Changing an antibody Fv against ferrous iron transport protein A

Target, ferrous iron transport protein A from Gammaproteobacteria: MAINMGSTYRILGYQPSVNSAWRQKLLTMGMLPGAVIEVIRVAPMGDPVQISTRRVSLAVRQRDLDDIILEEIV

Starting Fv, numbered sequentially along each chain: VH: EVQLLESGGGLVQPGGSLRLSCAASGFTFSDYAMSWVRQAPGKGLEWVSAIQDTGRIIYYADSVKGRFTISRDNSKNTLYLQMNSLRAEDTAVYYCARGKSVYNADYDLWGRGTLVTVSS VL: QSVLTQPPSVSAAPGQKVTISCSGSSSNIGTVSVSWYQQLPGTAPKLLIYDNSKRPSGIPDRFSGSKSGTSATLGITGLQTGDEADYYCGTFDLSLLEIVFGGGTKLTVL

Predicted structure:
């Protein structure tokens, strides 16, 4: 999935293979199924990507986003 | 002009193999997820496989897992489907389709299809 | 046995309206956006509706889409003989991790 600054996504779920510590971190930050995230920054080399909910933001690699099943909101 | 063109179909015996190709032109291929969708004669659409724009996420229909391999070469703007251990029920027109992600069925560009016939 | 269930056929006279249903589950239509395709005889499918209700450029507004709960509906008004085709719904299923299509609905304009 091409990750563009300003794009918004709904979290549909997590990959079954997601690392349990990573899943727990996402849950703790409120990045759970049904939540909406926005890409607010993409670094010049493509990583890291800064994603945000209404209350928190997180810098991740695009590979870390592969663990989250996302649907773009258009 | 924006297009997808499938090739590599033909007649093959059960147990045989074919490799399908889909050449993309007129758009930035590396920005899109790609899918194979097939349609047996007189039947409906059946999704086969999809691959993320980066190639890191791949999904297969249960009916083809272990036998088919999707891949892409973004430097050649080409999508592939390696089909092994072919069966009569794999007989279909195979379409290449462009999508926004592997998680959506919003295929806004389709090729004309290539026919695969698996018969003795 | 499609994951998504559509009526096998529908029919109506020119100028009339039809609806085509697509019934799924919470793991697909209930959570993920739905698309609709028209397939004219001998041609590749054509995207009619995406994101439940949006039309791609070039699709006339007599085609409409909606969903409620685990069901989606394609509406076609002002039927024309050129609308005779097969129609498919499609979405992603979170349980299977697959794209799924309905079995298709053949529209006949009488």
């Amino acid at each position: 999935m091409a990750i563009n600054m300003g794009s918004t996504y709904r979290i549909l779920g997590y990959q079954p293979s997601v690392n349990s510590a990573w899943r727990q971190k996402l849950l703790t930050m409120g990045m759970l199924p049904g939540a909406v995230i926005e890409v607010i920054r993409v670094a010049p080399m493509g990583d890291p990507v800064q994603i945000s909910t209404r209350r928190v933001s997180l810098a991740v690699r695009q590979r870390d986003l592969d663990d989250i099943i996302l649907e773009e909101i258009v | 002009e924006v297009q997808l063109l499938e090739s590599g179909g033909g007649l093959v015996q059960p147990g045989g193999s074919l490799r399908l190709s889909c050449a993309a032109s007129g758009f930035t291929f590396s920005d899109y997820a790609m899918s194979w969708v097939r349609q047996a004669p007189g039947k409906g659409l059946e999704w086969v496989s999809a691959i993320q724009d980066t190639g890191r996420i791949i999904y297969y229909a249960d009916s083809v897992k272990g036998r088919f391999t999707i891949s892409r070469d973004n430097s050649k703007n080409t999508l592939y489907l390696q089909m092994n251990s072919l069966r009569a029920e794999d007989t279909a027109v195979y379409y290449c389709a462009r999508g926004k992600s592997v998680y959506n069925a919003d295929y806004d560009l389709w090729g004309r299809g290539t026919l695969v016939t698996v018969s003795s | 046995q499609s994951v998504l269930t559509q009526p096998p056929s529908v029919s109506a006279a020119p100028g009339q309206k039809v609806t085509i249903s697509c019934s799924g589950s919470s793991s697909n239509i209930g959570t993920v956006s739905v698309s609709w395709y028209q397939q004219l005889p001998g041609t590749a499918p054509k995207l009619l509706i995406y994101d439940n209700s949006k039309r791609p450029s070039g699709i006339p507004d007599r085609f409409s889409g909606s969903k409620s709960g685990t069901s989606a509906t394609l509406g076609i008004t002002g039927l024309q003989t050129g609308d005779e085709a097969d129609y498919y719904c499609g979405t992603f299923d979170l349980s299977l991790l697959e794209i799924v299509f309905g079995g298709g609905t053949k529209l006949t304009v009488l």

All structures and outcomes here were predicted by computation, and none was tested experimentally.

1. The first candidate changed light-chain threonine 31 to asparagine and leucine 94 to phenylalanine. Predicted binding was greatly reduced. Leu94 had rested against target Leu12 and Ile69, while Thr31 only grazed target Leu12 and Glu71. The candidate could not be placed reliably on the target, so crowding of that hydrophobic patch by the ring is only a guess.

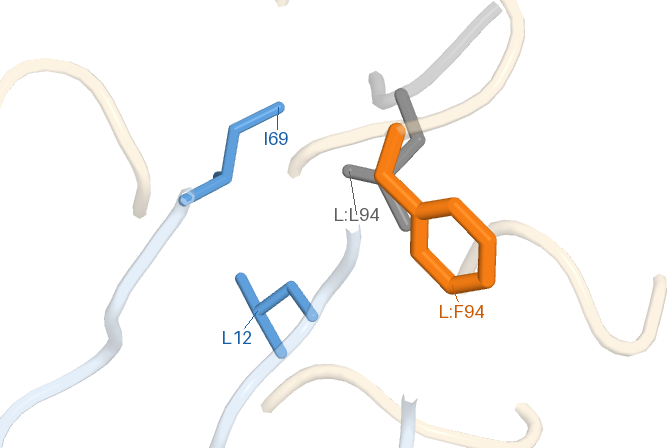
Light-chain leucine 94 to phenylalanine beside target Leu12 and Ile69, with the old side chain gray, the new one orange and target residues blue. In every panel, a dashed line is a polar contact in that particular model; only those that persist from model to model count as bonds in the text.

2. Heavy-chain arginine 56 to glutamine came with heavy-chain isoleucine 57 to asparagine. Computed binding went down sharply. Arg56 had lain against target Arg63 and formed a salt bridge with target Asp66, which Ile57 also touched. No dependable pose emerged, but losing both the positive charge and its nonpolar neighbor plausibly loosened the hold on that helix.

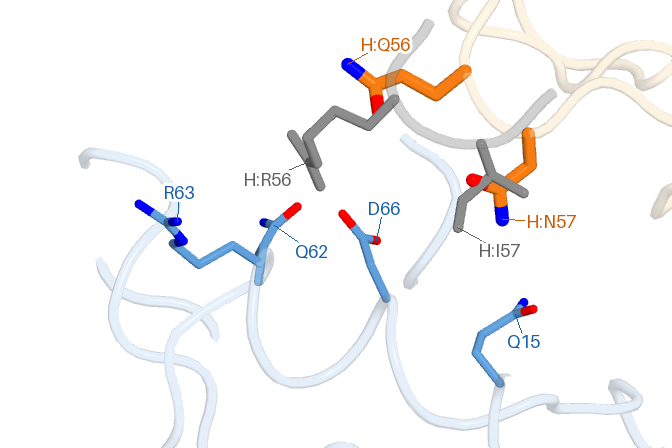
Heavy-chain arginine 56 to glutamine and isoleucine 57 to asparagine, near target Gln15, Gln62, Arg63 and Asp66.

3. Changing heavy-chain aspartate 53 to tryptophan and tyrosine 103 to tryptophan was predicted to be helpful, and this candidate replaced the starting design as the reference. Trp53 kept a hydrogen bond to the backbone of target Met1, lost the one to target Ala2, and packed against both residues. Trp103 gave up tyrosine's hydrogen bond to target Gln15 but covered target Leu70 as well as Ile69. Heavy-chain Asp31 and Lys100 also gained backbone hydrogen bonds to the target's N-terminus. Broader packing by the indole rings probably outweighed the lost bonds, though neither change can be credited alone.

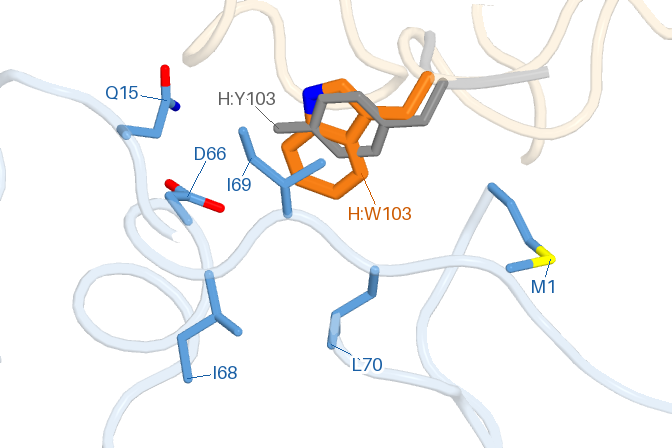
Heavy-chain tyrosine 103 to tryptophan, with target Gln15, Ile69 and Leu70.

4. Next came heavy-chain aspartate 106 to lysine and light-chain threonine 31 to arginine. Predicted binding improved, and both changes joined the tryptophans in the reference. Thr31 had made a backbone hydrogen bond to target Arg10, whereas Arg31 bonded to the backbone of target Leu12. Heavy-chain position 106 had no lasting contact before or after. The new bond may have helped, as may the added positive charge, given the target's Glu71 and Glu72.

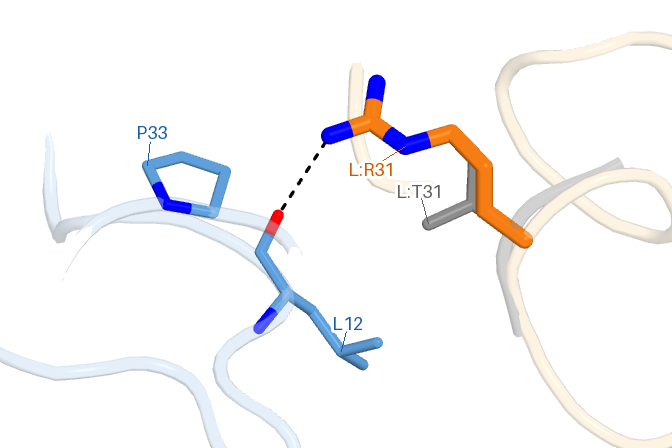
Light-chain threonine 31 to arginine, with target Leu12 and Pro33.

5. With heavy-chain glutamine 52 to arginine and tryptophan 53 to methionine, the candidate was a poorer predicted binder than the reference. Arg52 turned a hydrogen bond with target Asp66 into a salt bridge. Met53, however, touched only target Ala2, losing both the packing and the hydrogen bond at target Met1. The new charge pair apparently did not make up for that loss.

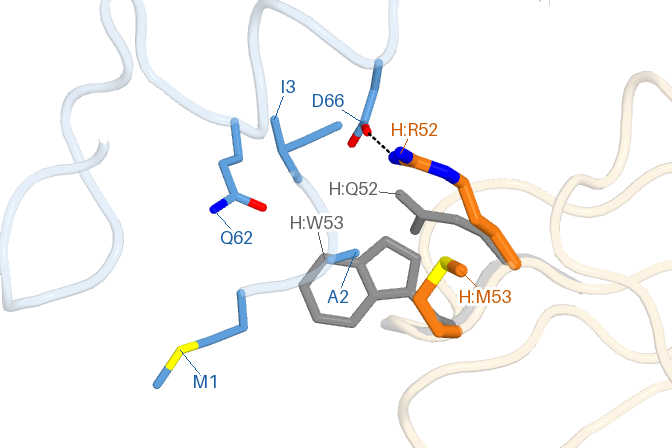
Heavy-chain glutamine 52 to arginine and tryptophan 53 to methionine, near target Met1, Ala2 and Asp66.

6. Heavy-chain isoleucine 57 to glutamate and light-chain serine 33 to glutamate were together predicted to be very harmful. Ile57 had sat against target Asp66, and Ser33 had hydrogen bonded to target Glu71. The resulting pose was uncertain, but each change put an acid where it would face another acid, making repulsion a likely cause.

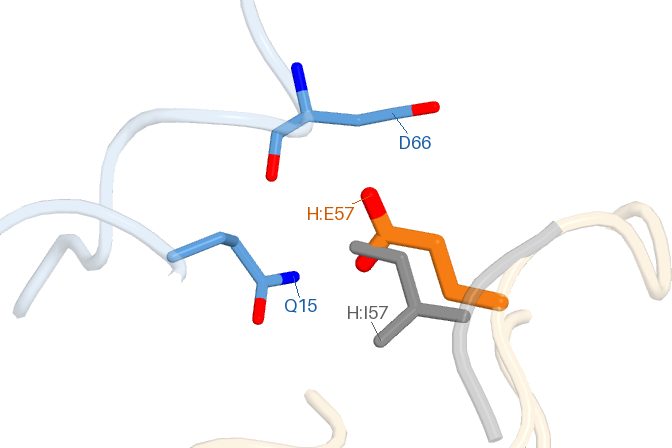
Heavy-chain isoleucine 57 to glutamate, overlaid on the reference pose with target Gln15 and Asp66.

7. This candidate combined heavy-chain isoleucine 57 to phenylalanine with light-chain leucine 97 to lysine. Computed binding fell steeply. The original aliphatic side chains had contacted target Asp66 and Pro16, respectively, and their replacements could not be located with confidence. The ring may have been too bulky, or lysine a poor partner for the nonpolar proline.

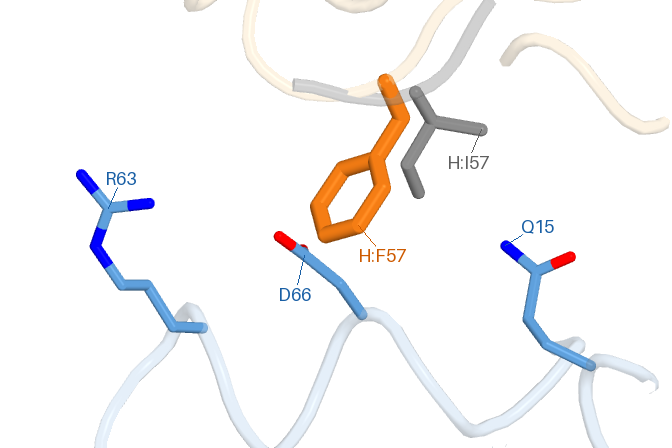
Heavy-chain isoleucine 57 to phenylalanine, overlaid on the reference pose with target Gln15, Arg63 and Asp66.

8. Changing heavy-chain aspartate 31 to phenylalanine and tryptophan 103 to valine reduced predicted binding. Position 31 only brushed target Ala2 in either form. Val103 still reached target Ile69 but not Leu70, and heavy-chain Asn104 lost its hydrogen bond to target Glu71. Valine seemed too small to span this stretch of strand.

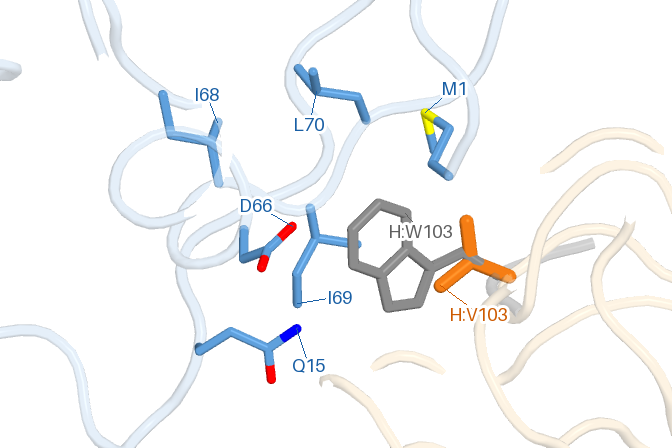
Heavy-chain tryptophan 103 to valine, with target Ile68, Ile69 and Leu70.

9. Light-chain valine 32 to asparagine was paired with light-chain aspartate 51 to tryptophan, and computed binding went down. Val32 had packed against target Leu12, which Asn32 scarcely reached. Trp51 made firmer contact with target Val74, as did heavy-chain Asp31 with target Ala2. Those gains were perhaps worth less than nonpolar cover for target Leu12.

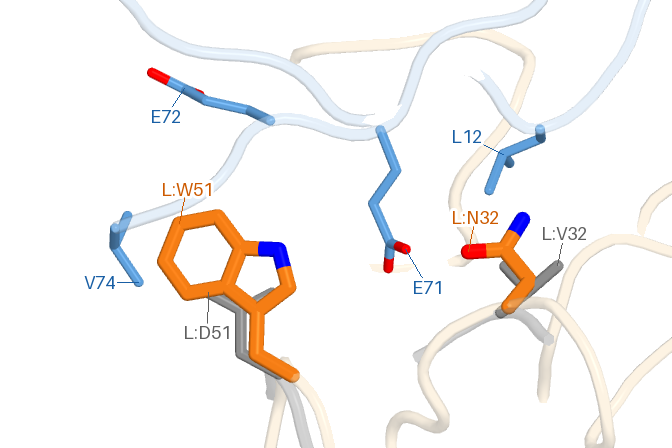
Light-chain valine 32 to asparagine and aspartate 51 to tryptophan, near target Leu12, Glu71, Glu72 and Val74.

10. Heavy-chain arginine 56 to glutamine returned, now with light-chain lysine 54 to tryptophan. The result was a much poorer predicted binder. Gln56 lost the salt bridge to target Asp66 and the packing against target Arg63. Lys54 had only skimmed target Val74, and Trp54 found no stable contact, so the missing arginine was the likelier explanation.

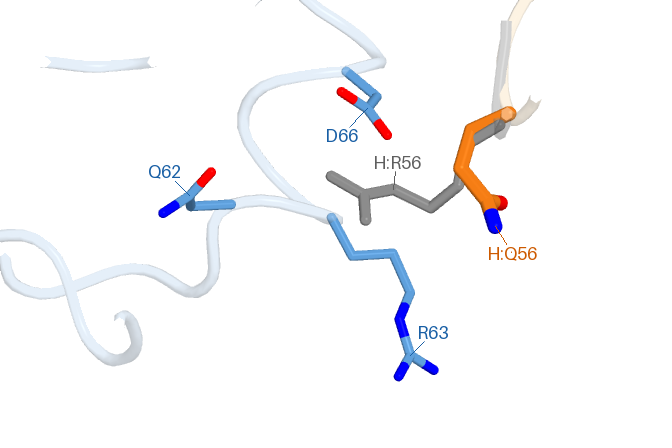
Heavy-chain arginine 56 to glutamine, with target Gln62, Arg63 and Asp66.

11. Heavy-chain tryptophan 53 to aspartate and tryptophan 103 to tyrosine restored the starting residues at both sites, which was predicted to be harmful. The hydrogen bonds to target Ala2 and Gln15 came back, while packing against target Ala2 and Leu70 disappeared. As in candidate 3, the pair's broader surface appeared to matter more than those polar contacts.

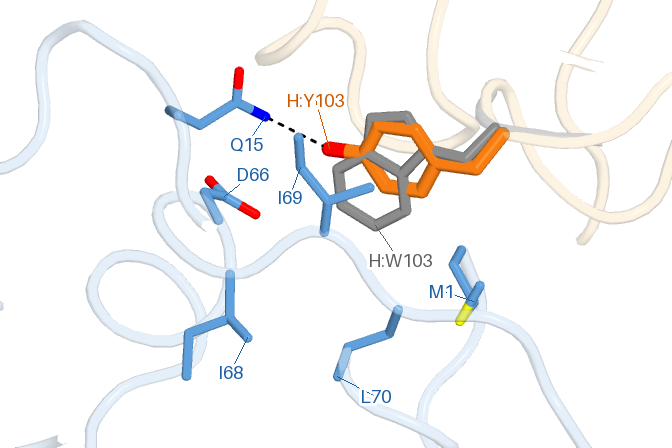
Heavy-chain tryptophan 103 to tyrosine, with target Gln15, Ile69 and Leu70.

12. After heavy-chain tryptophan 53 to phenylalanine and light-chain aspartate 51 to asparagine, predicted binding was essentially unchanged, and the reference was kept. Phe53 still lay against target Met1 and Ala2, though without the backbone hydrogen bond. Asn51, like the aspartate, hardly met target Val74. This suggested that aromatic packing at heavy-chain 53 counted for more than the bond.

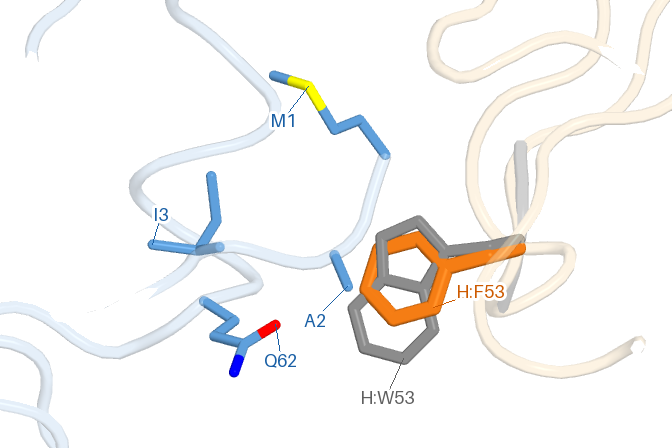
Heavy-chain tryptophan 53 to phenylalanine, with target Met1, Ala2, Ile3 and Gln62.

13. The next changes were heavy-chain arginine 56 to methionine and light-chain aspartate 51 to tyrosine. Computed binding dropped. Met56 left only a faint contact with target Asp66 in place of the salt bridge, and heavy-chain Gln52 and Trp53 lost their hydrogen bonds to the target. Light-chain Tyr51 and Lys54 now packed against target Val74, which evidently did not compensate.

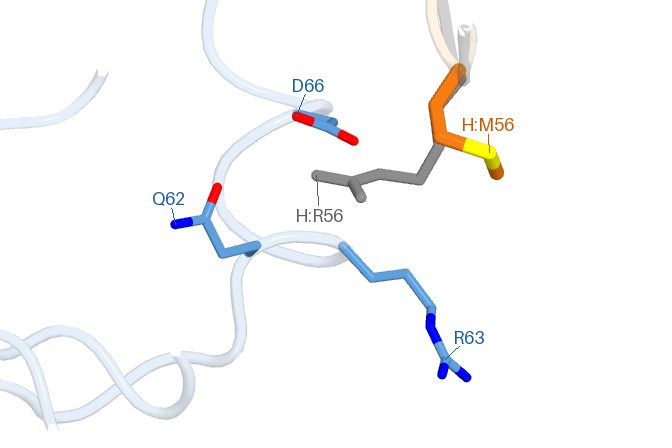
Heavy-chain arginine 56 to methionine, with target Gln62, Arg63 and Asp66.

14. Heavy-chain tryptophan 53 to methionine and asparagine 104 to tyrosine gave a poorer predicted binder. This time Met53 kept contact with both target Met1 and Ala2, although the backbone hydrogen bond was gone. Tyr104 lost asparagine's hydrogen bond to target Glu71 and formed nothing lasting instead. Either the missing ring at 53 or the missing bond at 104 could have contributed.

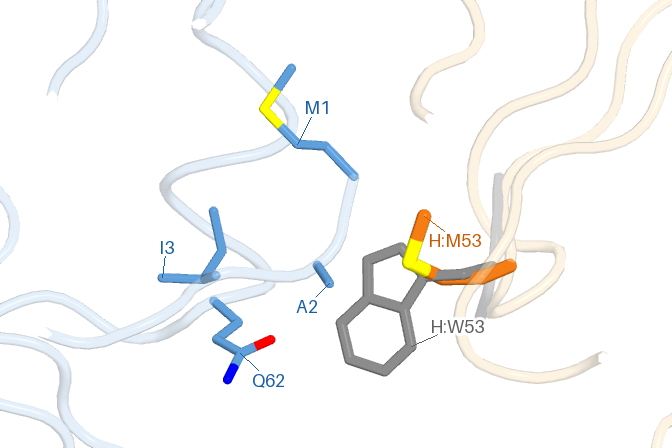
Heavy-chain tryptophan 53 to methionine, with target Met1, Ala2, Ile3 and Gln62.

15. Changing heavy-chain arginine 56 to aspartate and serine 101 to lysine greatly reduced predicted binding. Asp56 formed a salt bridge with target Arg63 but put a negative charge near target Asp66. Heavy-chain Gln52 and Trp53 lost their hydrogen bonds, and heavy-chain Trp103 exchanged its packing on target Leu70 for a bond to that residue's backbone. Lys101 did not retain serine's slight contacts. Pairing with target Arg63 thus seemed a poor substitute for pairing with Asp66.

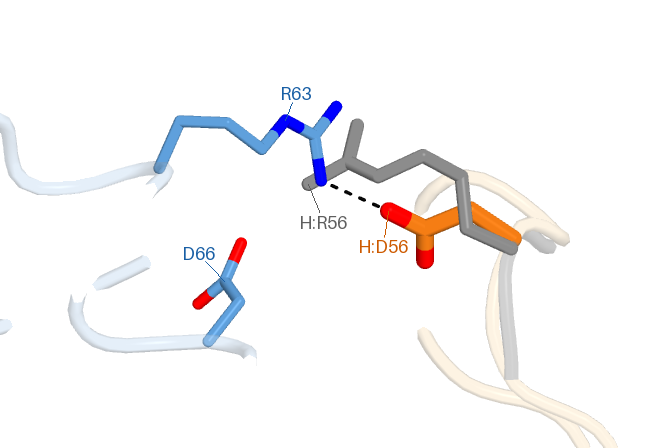
Heavy-chain arginine 56 to aspartate near target Arg63 and Asp66, with the reference overlaid on the new pose.

16. Heavy-chain glutamine 52 to leucine came with heavy-chain tryptophan 53 to valine, and the pair was predicted to be severely harmful. No trustworthy pose was obtained. Leucine's side chain could not reproduce the hydrogen bond to target Asp66, and valine presumably offered target Met1 and Ala2 too little surface.

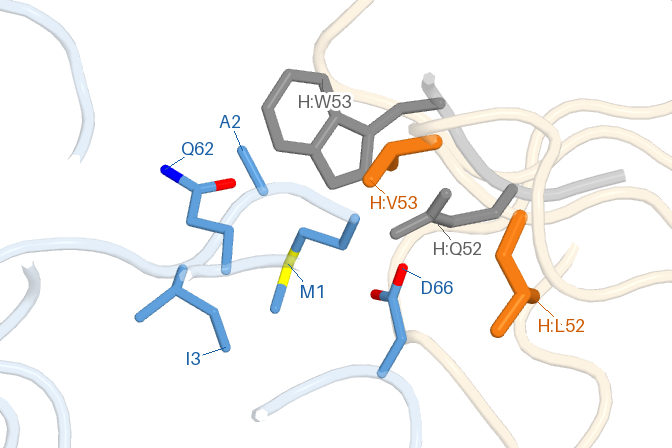
Heavy-chain glutamine 52 to leucine and tryptophan 53 to valine, near target Met1, Ala2 and Asp66.

17. With heavy-chain serine 101 to isoleucine and light-chain leucine 94 to tyrosine, computed binding went far down. Tyr94 kept the contacts with target Leu12 and Ile69, reached target Gly13 and bonded to the backbone of target Tyr14. Ile101 made only glancing contacts, much as serine had. Some packing was gained elsewhere, but heavy-chain Trp53 and Asn104 lost their hydrogen bonds to target Met1 and Glu71. Extra bulk may have shifted the fit, though the contacts do not account well for so large a fall.

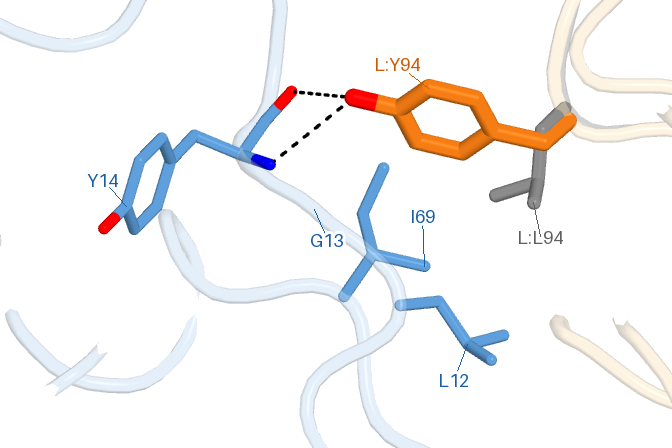
Light-chain leucine 94 to tyrosine, with target Leu12, Gly13, Tyr14 and Ile69.

18. Heavy-chain tryptophan 103 to leucine and light-chain leucine 97 to valine made a far poorer predicted binder. Trp103 had covered target Ile69 and Leu70, and Leu97 had met target Pro16. Both replacements were smaller and may have left gaps, but the pose was too uncertain to show this.

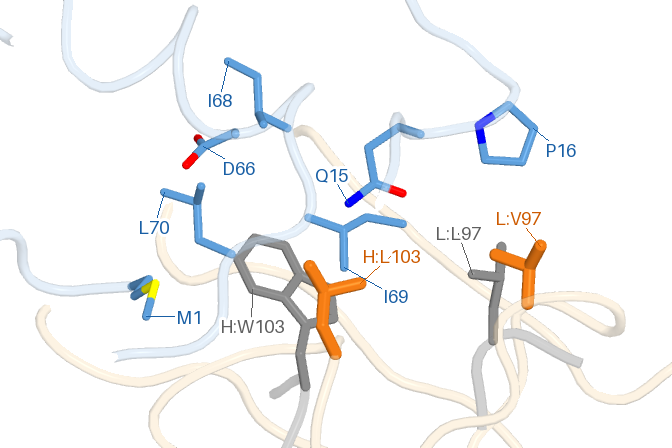
Heavy-chain tryptophan 103 to leucine and light-chain leucine 97 to valine, near target Pro16, Ile69 and Leu70.

The best design was candidate 4, a far better predicted binder than the start, with a confidently modelled interface. It carried heavy-chain Trp53, Trp103 and Lys106 and light-chain Arg31.

Final sequence: VH: EVQLLESGGGLVQPGGSLRLSCAASGFTFSDYAMSWVRQAPGKGLEWVSAIQWTGRIIYYADSVKGRFTISRDNSKNTLYLQMNSLRAEDTAVYYCARGKSVWNAKYDLWGRGTLVTVSS VL: QSVLTQPPSVSAAPGQKVTISCSGSSSNIGRVSVSWYQQLPGTAPKLLIYDNSKRPSGIPDRFSGSKSGTSATLGITGLQTGDEADYYCGTFDLSLLEIVFGGGTKLTVL

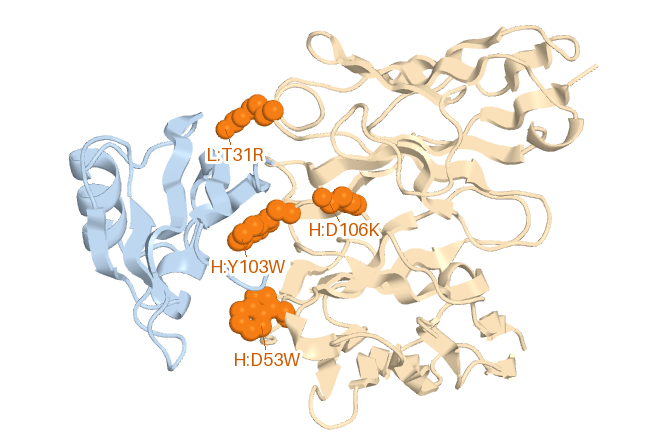
The whole final complex, with the target pale blue, the binder pale orange and side chains that differ from the start as orange spheres.

Because the changes came in pairs, preferences at single positions remain inferences. On the heavy chain, the predictions favored an aromatic ring at 53, either tryptophan or phenylalanine, over target Met1 and Ala2, and tryptophan at 103 across target Ile69 and Leu70. Target Asp66 was best served by heavy-chain Gln52 as a hydrogen bond partner, Arg56 as a countercharge and Ile57 for packing, even with target Arg63 close to that arginine.

On the light chain, the predictions favored aliphatic Val32, Leu94 and Leu97 against the target's Leu12, Ile69 and Pro16, with Arg31 reaching the backbone of target Leu12. Neutral polar groups completed the site: light-chain Ser33 and heavy-chain Asn104 bonded to target Glu71, and heavy-chain Tyr59 to target Gln15.

The predictions disfavored candidates that placed acids opposite target Asp66 or Glu71, removed heavy-chain Arg56, put nonaromatic residues at heavy-chain 53 or 103, or introduced rings at heavy-chain 57 or light-chain 94. Extra packing on target Val74 did not rescue candidates that had given up one of the main contacts.